# Fitting a minibinder to the strand edge and helical face of a BolA-like protein

An exposed strand edge offers backbone hydrogen bonds, but only to a partner that lines up with it. On BolA-like protein 2 from Lygus hesperus, such an edge lies beside a helical surface where greasy, aromatic and charged side chains mingle. A binder has to accommodate both at once.

The target sequence: MAITAEHLHQVLHKGIKYNNLIIQDITNPNCGTSFNIYMCSPTFDSLNMVKRHRMVYSILENEMPNIHALTLKLWSTEEWPRNSASIPTHLLNSDYGPSNGQDSNM

The starting design, a 94-residue minibinder: EDEDEVLDRVKPLEITLILDEAEVEEGGGKKYKYRARMIVVFETKDGKEDKVLFISPDVVVDADDSEASYKQRKLRIELFDQLEKYLVRVLKRQ

Predicted structure:
Amino acid sequence: MAITAEHLHQVLHKGIKYNNLIIQDITNPNCGTSFNIYMCSPTFDSLNMVKRHRMVYSILENEMPNIHALTLKLWSTEEWPRNSASIPTHLLNSDYGPSNGQDSNM
Amino acid sequence: EDEDEVLDRVKPLEITLILDEAEVEEGGGKKYKYRARMIVVFETKDGKEDKVLFISPDVVVDADDSEASYKQRKLRIELFDQLEKYLVRVLKRQ
Repeated sequence: MAITAEHLHQVLHKGIKYNNLIIQDITNPNCGTSFNIYMCSPTFDSLNMVKRHRMVYSILENEMPNIHALTLKLWSTEEWPRNSASIPTHLLNSDYGPSNGQDSNM
Repeated sequence: EDEDEVLDRVKPLEITLILDEAEVEEGGGKKYKYRARMIVVFETKDGKEDKVLFISPDVVVDADDSEASYKQRKLRIELFDQLEKYLVRVLKRQ
């Protein structure tokens, strides 16, 4: 069963409050279904990194068996301004990351 | 001392979880072998990046095992346990 960025977005939307959520599909012919997820959430303001990641992976537990690789970057409200600069600019202009950003001309 | 307080000092950049799957033919049916890997990139106090890798044990499940997802989840839980212990150990020396 193939997992889509839209499906992941829907599951996370139901499972956690967030200020920002960007999901990038990085699947290519040489690897299985893979995603990068960038999330800023006020829920993380009181959680250390391990608790943040445990929480998100728990929310996605039904999807994880069908994902080969998942990279999470999870930031508190205070951390977002500094760390969001690391997100590819074209992803910041969309709700889902609607194109495969691997092909950027920048 | 409180592990939560120690872990609050970590500034993680990212965690990647990878699920490796291999088909294994053994006995009377198709089986799958799973291994999870976790790659953690974090920032040290001096602003340098550090990278650490954790690897789970293998687990073999039948192709029709209704508990396969649960057994895979246990691999991820073990990796998070390893990460917590590692970070606590490293950070207590600071």

Every structure here is a prediction, and every outcome is computed from those models rather than measured. Each design edits the current lead, the best binder so far, and its edits carry forward only if it takes over that role.

## The second helix and the pairing strand

Binder Leu83, in the second helix, rests against target Val50. How does the p.Leu83Phe variant bind compared with the starting design? It is predicted to bind more weakly. The ring reaches target Met49 as well as Val50, so the trouble may be its bulk or shape.

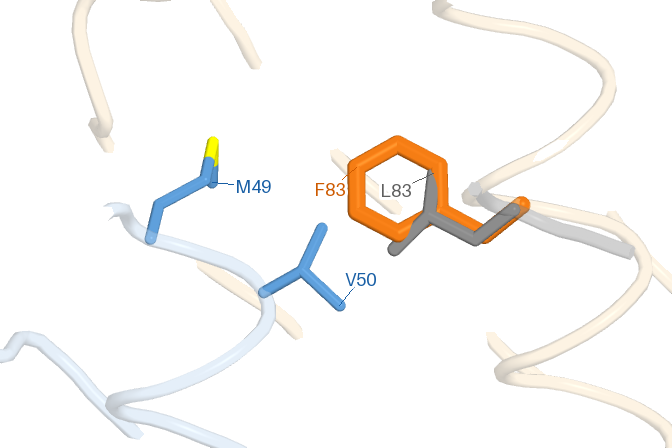
The p.Leu83Phe edit, with the old side chain in gray, the new one in orange, and target Met49 and Val50 in blue. Dashes in these pictures mark polar contacts in a single prediction; a bond that most other predictions lack is treated as absent in the text.

Nearby, binder Phe80 lies across target His53, Arg54 and Tyr57. Could p.Phe80Lys + p.Leu83Val cost the binder some grip? Yes, the modelled grip loosens sharply. Lys80 puts a positive charge beside target Arg54, which loses its salt bridge to binder Asp81, and Val83 makes no lasting contact. Repulsion and lost packing may both contribute.

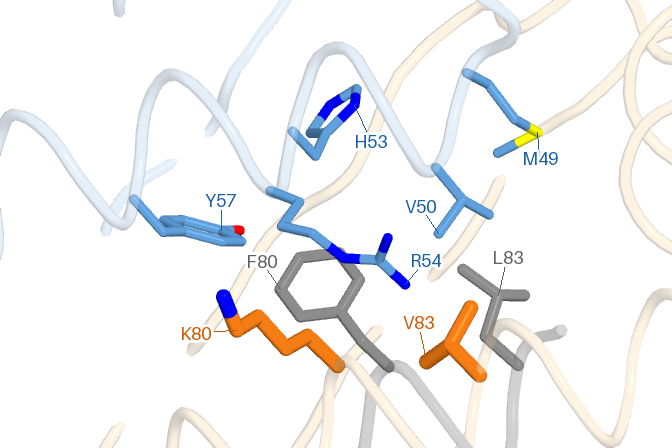
The p.Phe80Lys + p.Leu83Val edits with target Met49, Val50, His53, Arg54 and Tyr57.

On the binder's first strand, Thr16 touches and hydrogen-bonds to target Thr71, while on its second, Val40 grazes target Met49. Is p.Thr16Val + p.Val40Phe likely to reinforce the interaction? No, it is predicted to undermine it. Phe40 settles against Met49 and binder Asp4 gains a hydrogen bond to target Asn48, but Val16 keeps only its packing. The missing hydroxyl or the added bulk could be responsible.

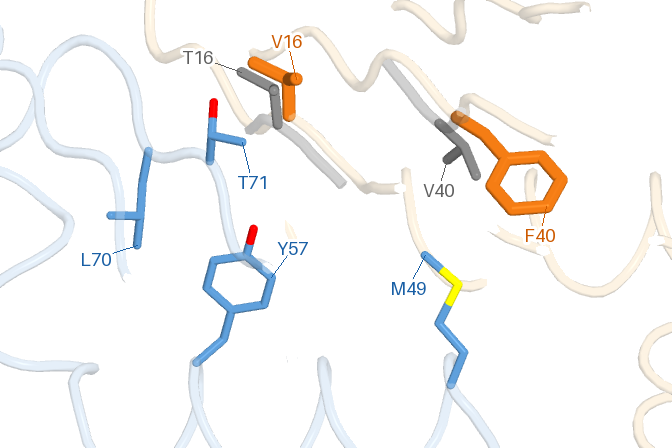
The p.Thr16Val + p.Val40Phe edits with target Met49, Tyr57, Leu70 and Thr71.

Is p.Leu83Asn, which replaces the leucine on target Val50, worse at binding than the current lead? Yes, the prediction is worse. Binder Asn83 has no stable contact, and despite gains elsewhere, binder Arg73 loses its salt bridge to target Glu61. A polar amide is probably a poor partner for valine.

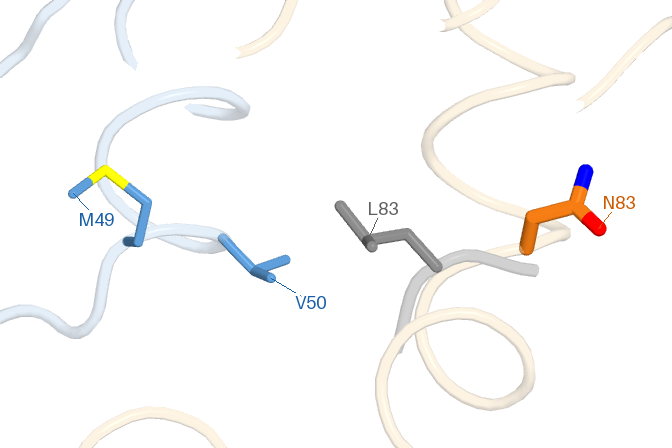
The p.Leu83Asn edit with target Met49 and Val50.

Should p.Thr16Asp, which changes the partner of target Thr71, count as a downgrade? Yes, a computed downgrade. Aspartate keeps both the hydrogen bond and the packing, so the contacts do not explain it. One possibility is that aspartate suits a strand less well than threonine does.

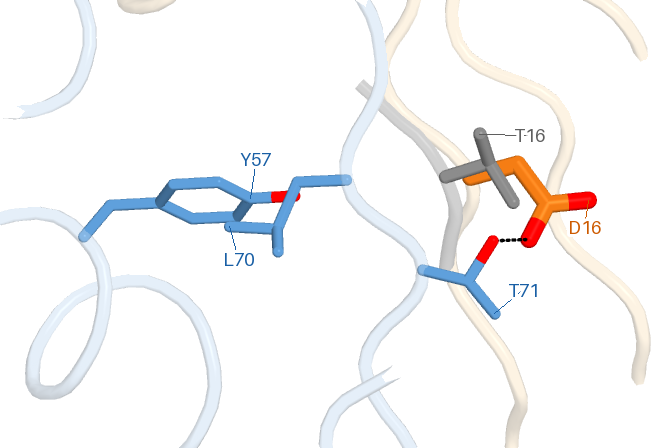
The p.Thr16Asp edit with target Tyr57, Leu70 and Thr71.

## Around target Tyr57 and Asn48

Binder Leu17 leans on target Tyr57 and pairs its backbone with target Leu70, while binder Asp81 forms a salt bridge with target Arg54. Is binding lower or higher after p.Leu17Ser + p.Asp81Glu? Predicted binding is lower. Ser17 keeps both contacts, but Glu81 only brushes Arg54 and the bridge to target Glu61 disappears. Less nonpolar surface and poorer charge pairing are both plausible causes.

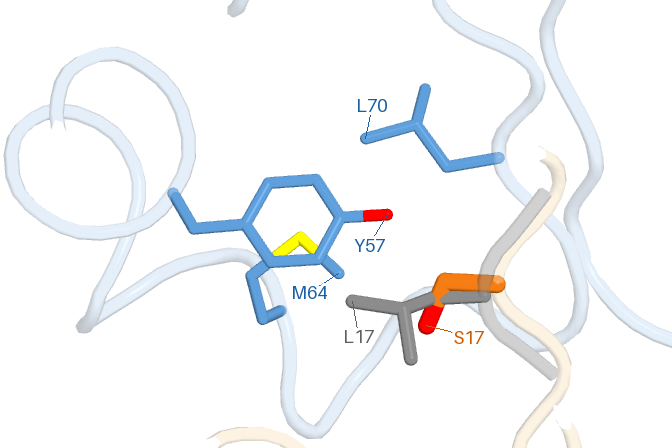
The p.Leu17Ser edit with target Tyr57, Met64 and Leu70.

How does the binder fare when p.Leu17Lys alone replaces that leucine on target Tyr57? It is expected to bind more weakly than the current lead. Lysine preserves the old contacts and adds target Met64, but placing a charge among these largely nonpolar neighbours probably carries a cost.

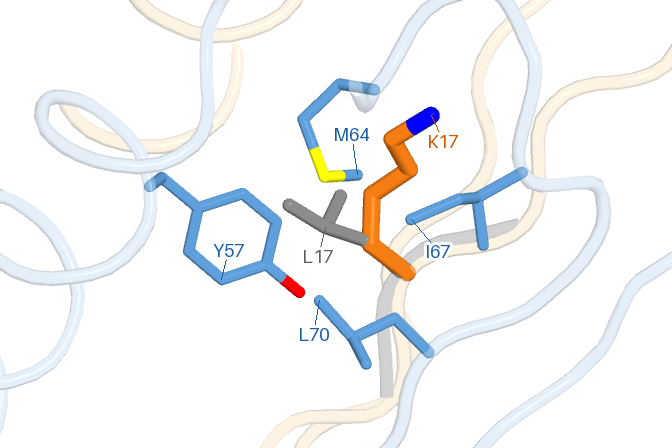
The p.Leu17Lys edit with target Tyr57, Met64, Ile67 and Leu70.

Binder Leu7, in the first helix, touches target Asn48, and binder Val40 skims target Met49. Could p.Leu7Glu + p.Val40Arg loosen the grip? Yes, the predicted loss is large. The contacts hardly change and offer no explanation. Perhaps charges at these formerly hydrophobic positions disturb the binder's own packing.

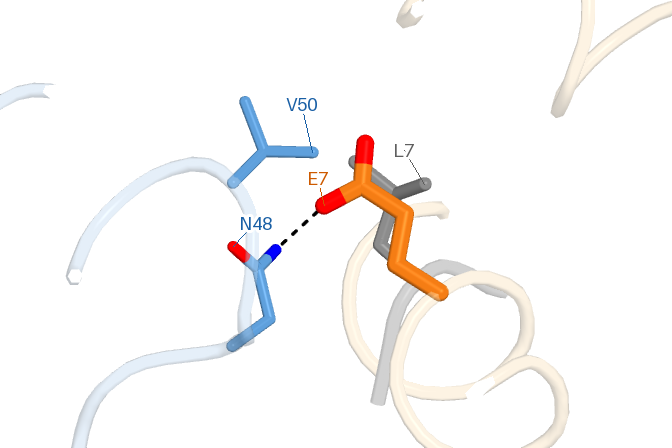
The p.Leu7Glu edit with target Asn48 and Val50.

With binder Leu7 on target Asn48 and the second helix's Arg76 on target Met64, is p.Leu7Phe + p.Arg76Lys likely to strengthen the interaction? No, the modelled interaction weakens. Phe7 adds target Val50, while Lys76 trades Met64 for target Tyr57. An awkward ring or the lost methionine contact could account for this.

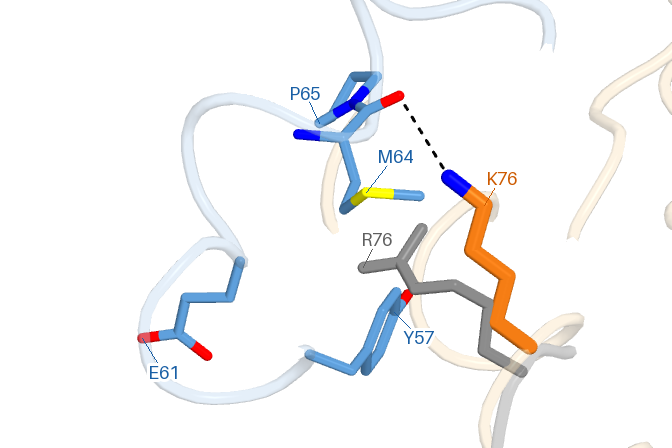
The p.Arg76Lys edit with target Tyr57, Glu61, Met64 and Pro65.

Is p.Arg76Tyr, another replacement for the arginine on target Met64, worse than the current lead? No, their predicted binding is comparable, and the starting design stays in front. Tyr76 touches target Tyr57 and Met64, while binder Leu17 shifts from the former to the latter. Packing seems to be redistributed with little net gain.

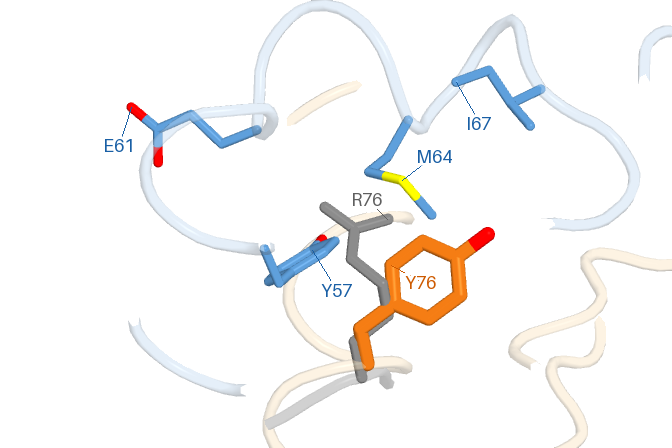
The p.Arg76Tyr edit with target Tyr57, Glu61, Met64 and Ile67.

## Both ends of the pairing strand

Beyond binder Leu17 and its contact with target Tyr57, binder Leu19 sits against target Pro65 and makes backbone hydrogen bonds with target His68. Is p.Leu17Ala + p.Leu19Phe a downgrade? Yes, according to the prediction. The backbone bonds survive and Ala17 still touches Tyr57, but Phe19 leaves Pro65 and the bridge to target Glu61 is lost. Side-chain fit apparently matters even when strand pairing holds.

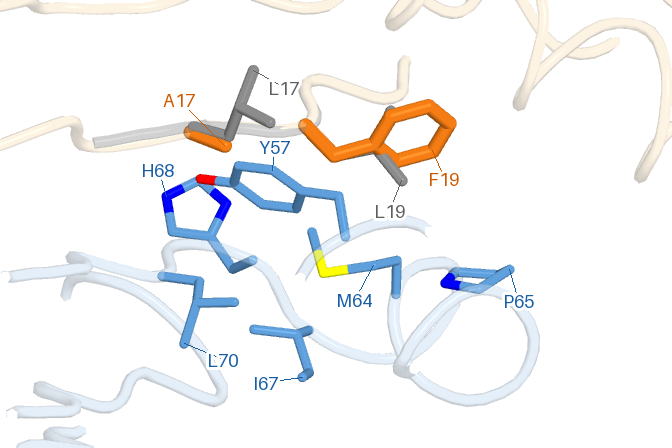
The p.Leu17Ala + p.Leu19Phe edits with target Tyr57, Met64, Pro65, Ile67, His68 and Leu70.

At the strand's other end, binder Pro12 rests on target Met49. Does p.Pro12Leu lower or raise binding? It raises predicted binding, and this design becomes the current lead. Leu12 itself scarcely reaches Met49, but its neighbour Leu13 now nestles against target Met49, Val50 and His53, while binder Leu83 leaves Val50. Removing proline's constraint may let the strand seat Leu13 better.

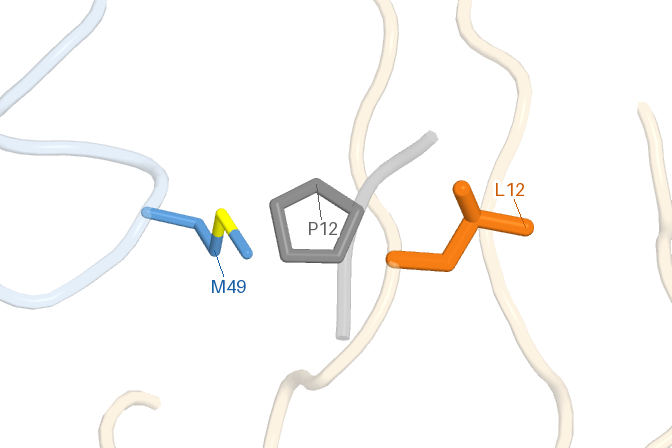
The p.Pro12Leu edit with target Met49.

In this lead, binder Leu7 only grazes target Asn48 and Val50. How does the p.Leu7Phe variant compare? It binds more weakly in the model. Phe7 finds no steady partner, and although binder Leu12 gains target Met49, binder Val10 loses it and Leu13 loses both Met49 and Val50. The ring probably unsettles the surrounding packing.

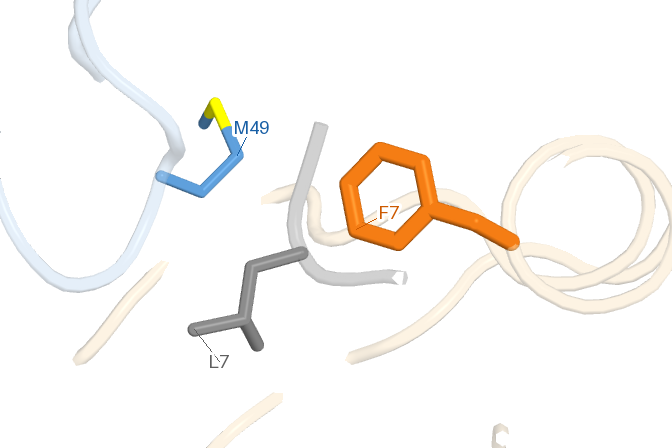
The p.Leu7Phe edit with target Met49, the old binder overlaid on the new pose.

## Along the target's strand edge

Binder Ile15 touches target His53 and pairs its backbone with target Leu72, whereas binder Pro57 sits in a loop without lasting target contact. Could p.Ile15Thr + p.Pro57Glu cost some grip? No, the predicted grip tightens, and both edits join the current lead. Thr15 keeps the old contacts and adds hydrogen bonds to target His53 and Tyr57. Binder Leu17 also gains target Met64, and binder Phe80 gains target Val50. The new hydroxyl is a plausible cause, since binder Glu57 remains unengaged, but neither edit is tested alone.

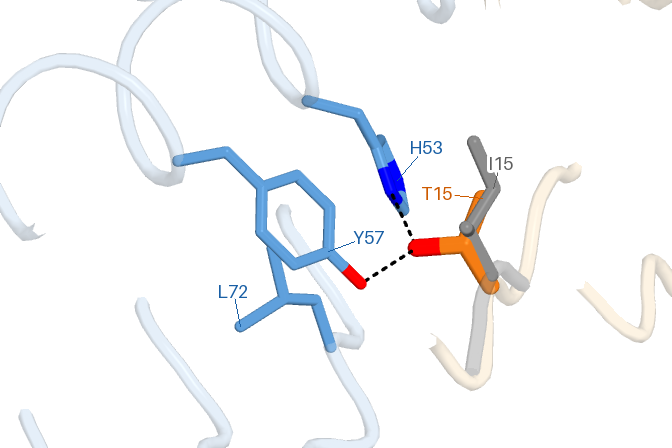
The p.Ile15Thr edit with target His53, Tyr57 and Leu72.

Binder Leu17 now spans target Tyr57 and Met64. Should p.Leu17Met be considered a downgrade? No, it is computed to be a lateral move, so leucine stays. Methionine makes the same contacts, suggesting that a similarly sized nonpolar chain serves equally well.

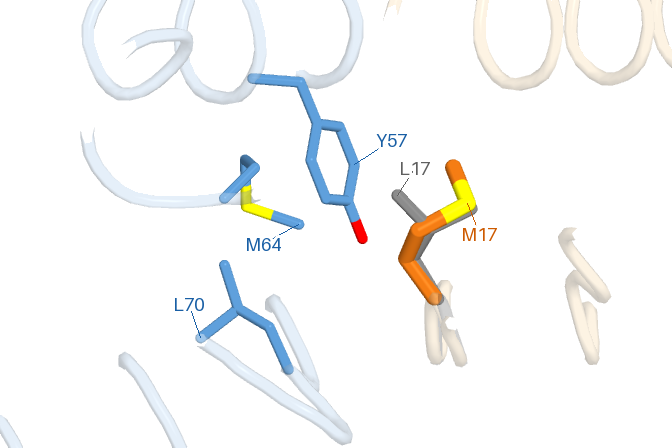
The p.Leu17Met edit with target Tyr57, Met64 and Leu70.

Is binding lower or higher after p.Leu17Met + p.Leu19Pro, which also replaces the leucine engaging target Pro65 and His68? It is predicted to be far lower. The pose shifts, Pro19 disengages, and Met17 loses its backbone bond to target Leu70. Because methionine alone is tolerated, proline is the likely culprit: it lacks the backbone NH used in strand pairing.

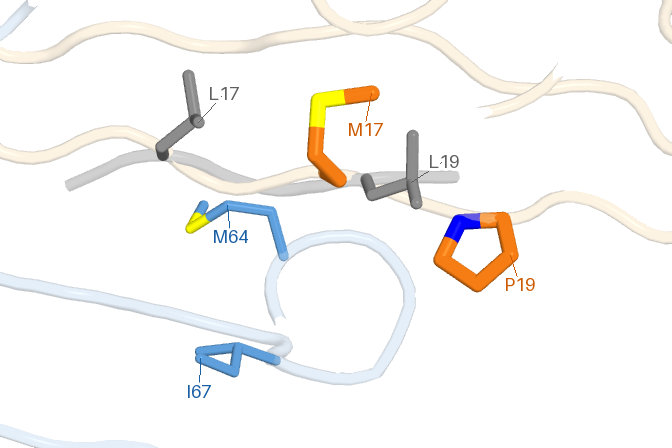
The p.Leu17Met + p.Leu19Pro edits with target Met64 and Ile67, the old binder overlaid on the new pose.

## The whole interface

The best design carries p.Pro12Leu + p.Ile15Thr + p.Pro57Glu. Its interface is confidently modelled, and its predicted binding is far better than the starting design's.

Its sequence: EDEDEVLDRVKLLETTLILDEAEVEEGGGKKYKYRARMIVVFETKDGKEDKVLFISEDVVVDADDSEASYKQRKLRIELFDQLEKYLVRVLKRQ

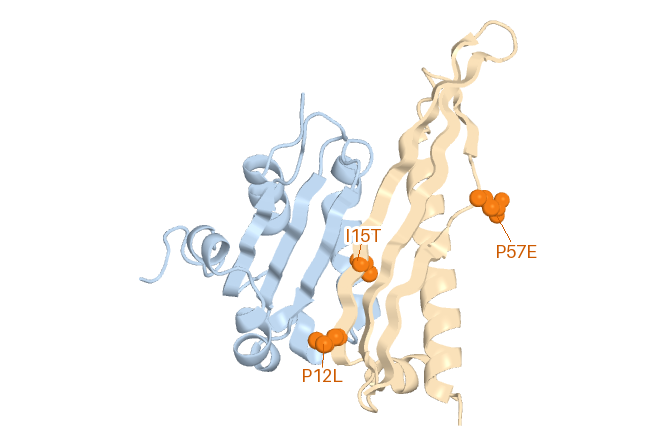
The final complex, with the target pale blue, the binder pale orange and the changed side chains as orange spheres.

The predictions favor a binder strand whose positions 15, 17 and 19 pair with the backbone of target Leu72, Leu70 and His68. Along it, they favor Leu13 seated by target Met49, threonines at 15 and 16 offering hydrogen bonds, leucine or methionine at 17, and leucine at 19. The preference at 15 rests on a paired edit.

On the binder's second helix, the favored arrangement keeps aromatic Phe80 against the target's helical face, acidic Asp81 and Glu84 beside target Arg54, and leucine at 83, while position 76 accepts arginine or tyrosine. Further salt bridges link binder Asp4, Glu14 and Arg73 to target Lys51, Lys73 and Glu61, respectively.

The models argue against proline at binder positions 12 and 19, aspartate at 16, lysine at 17, phenylalanine at 7 or 83, and asparagine at 83. Paired edits also suggest avoiding charges at 7 and 40, and a positive side chain facing target Arg54.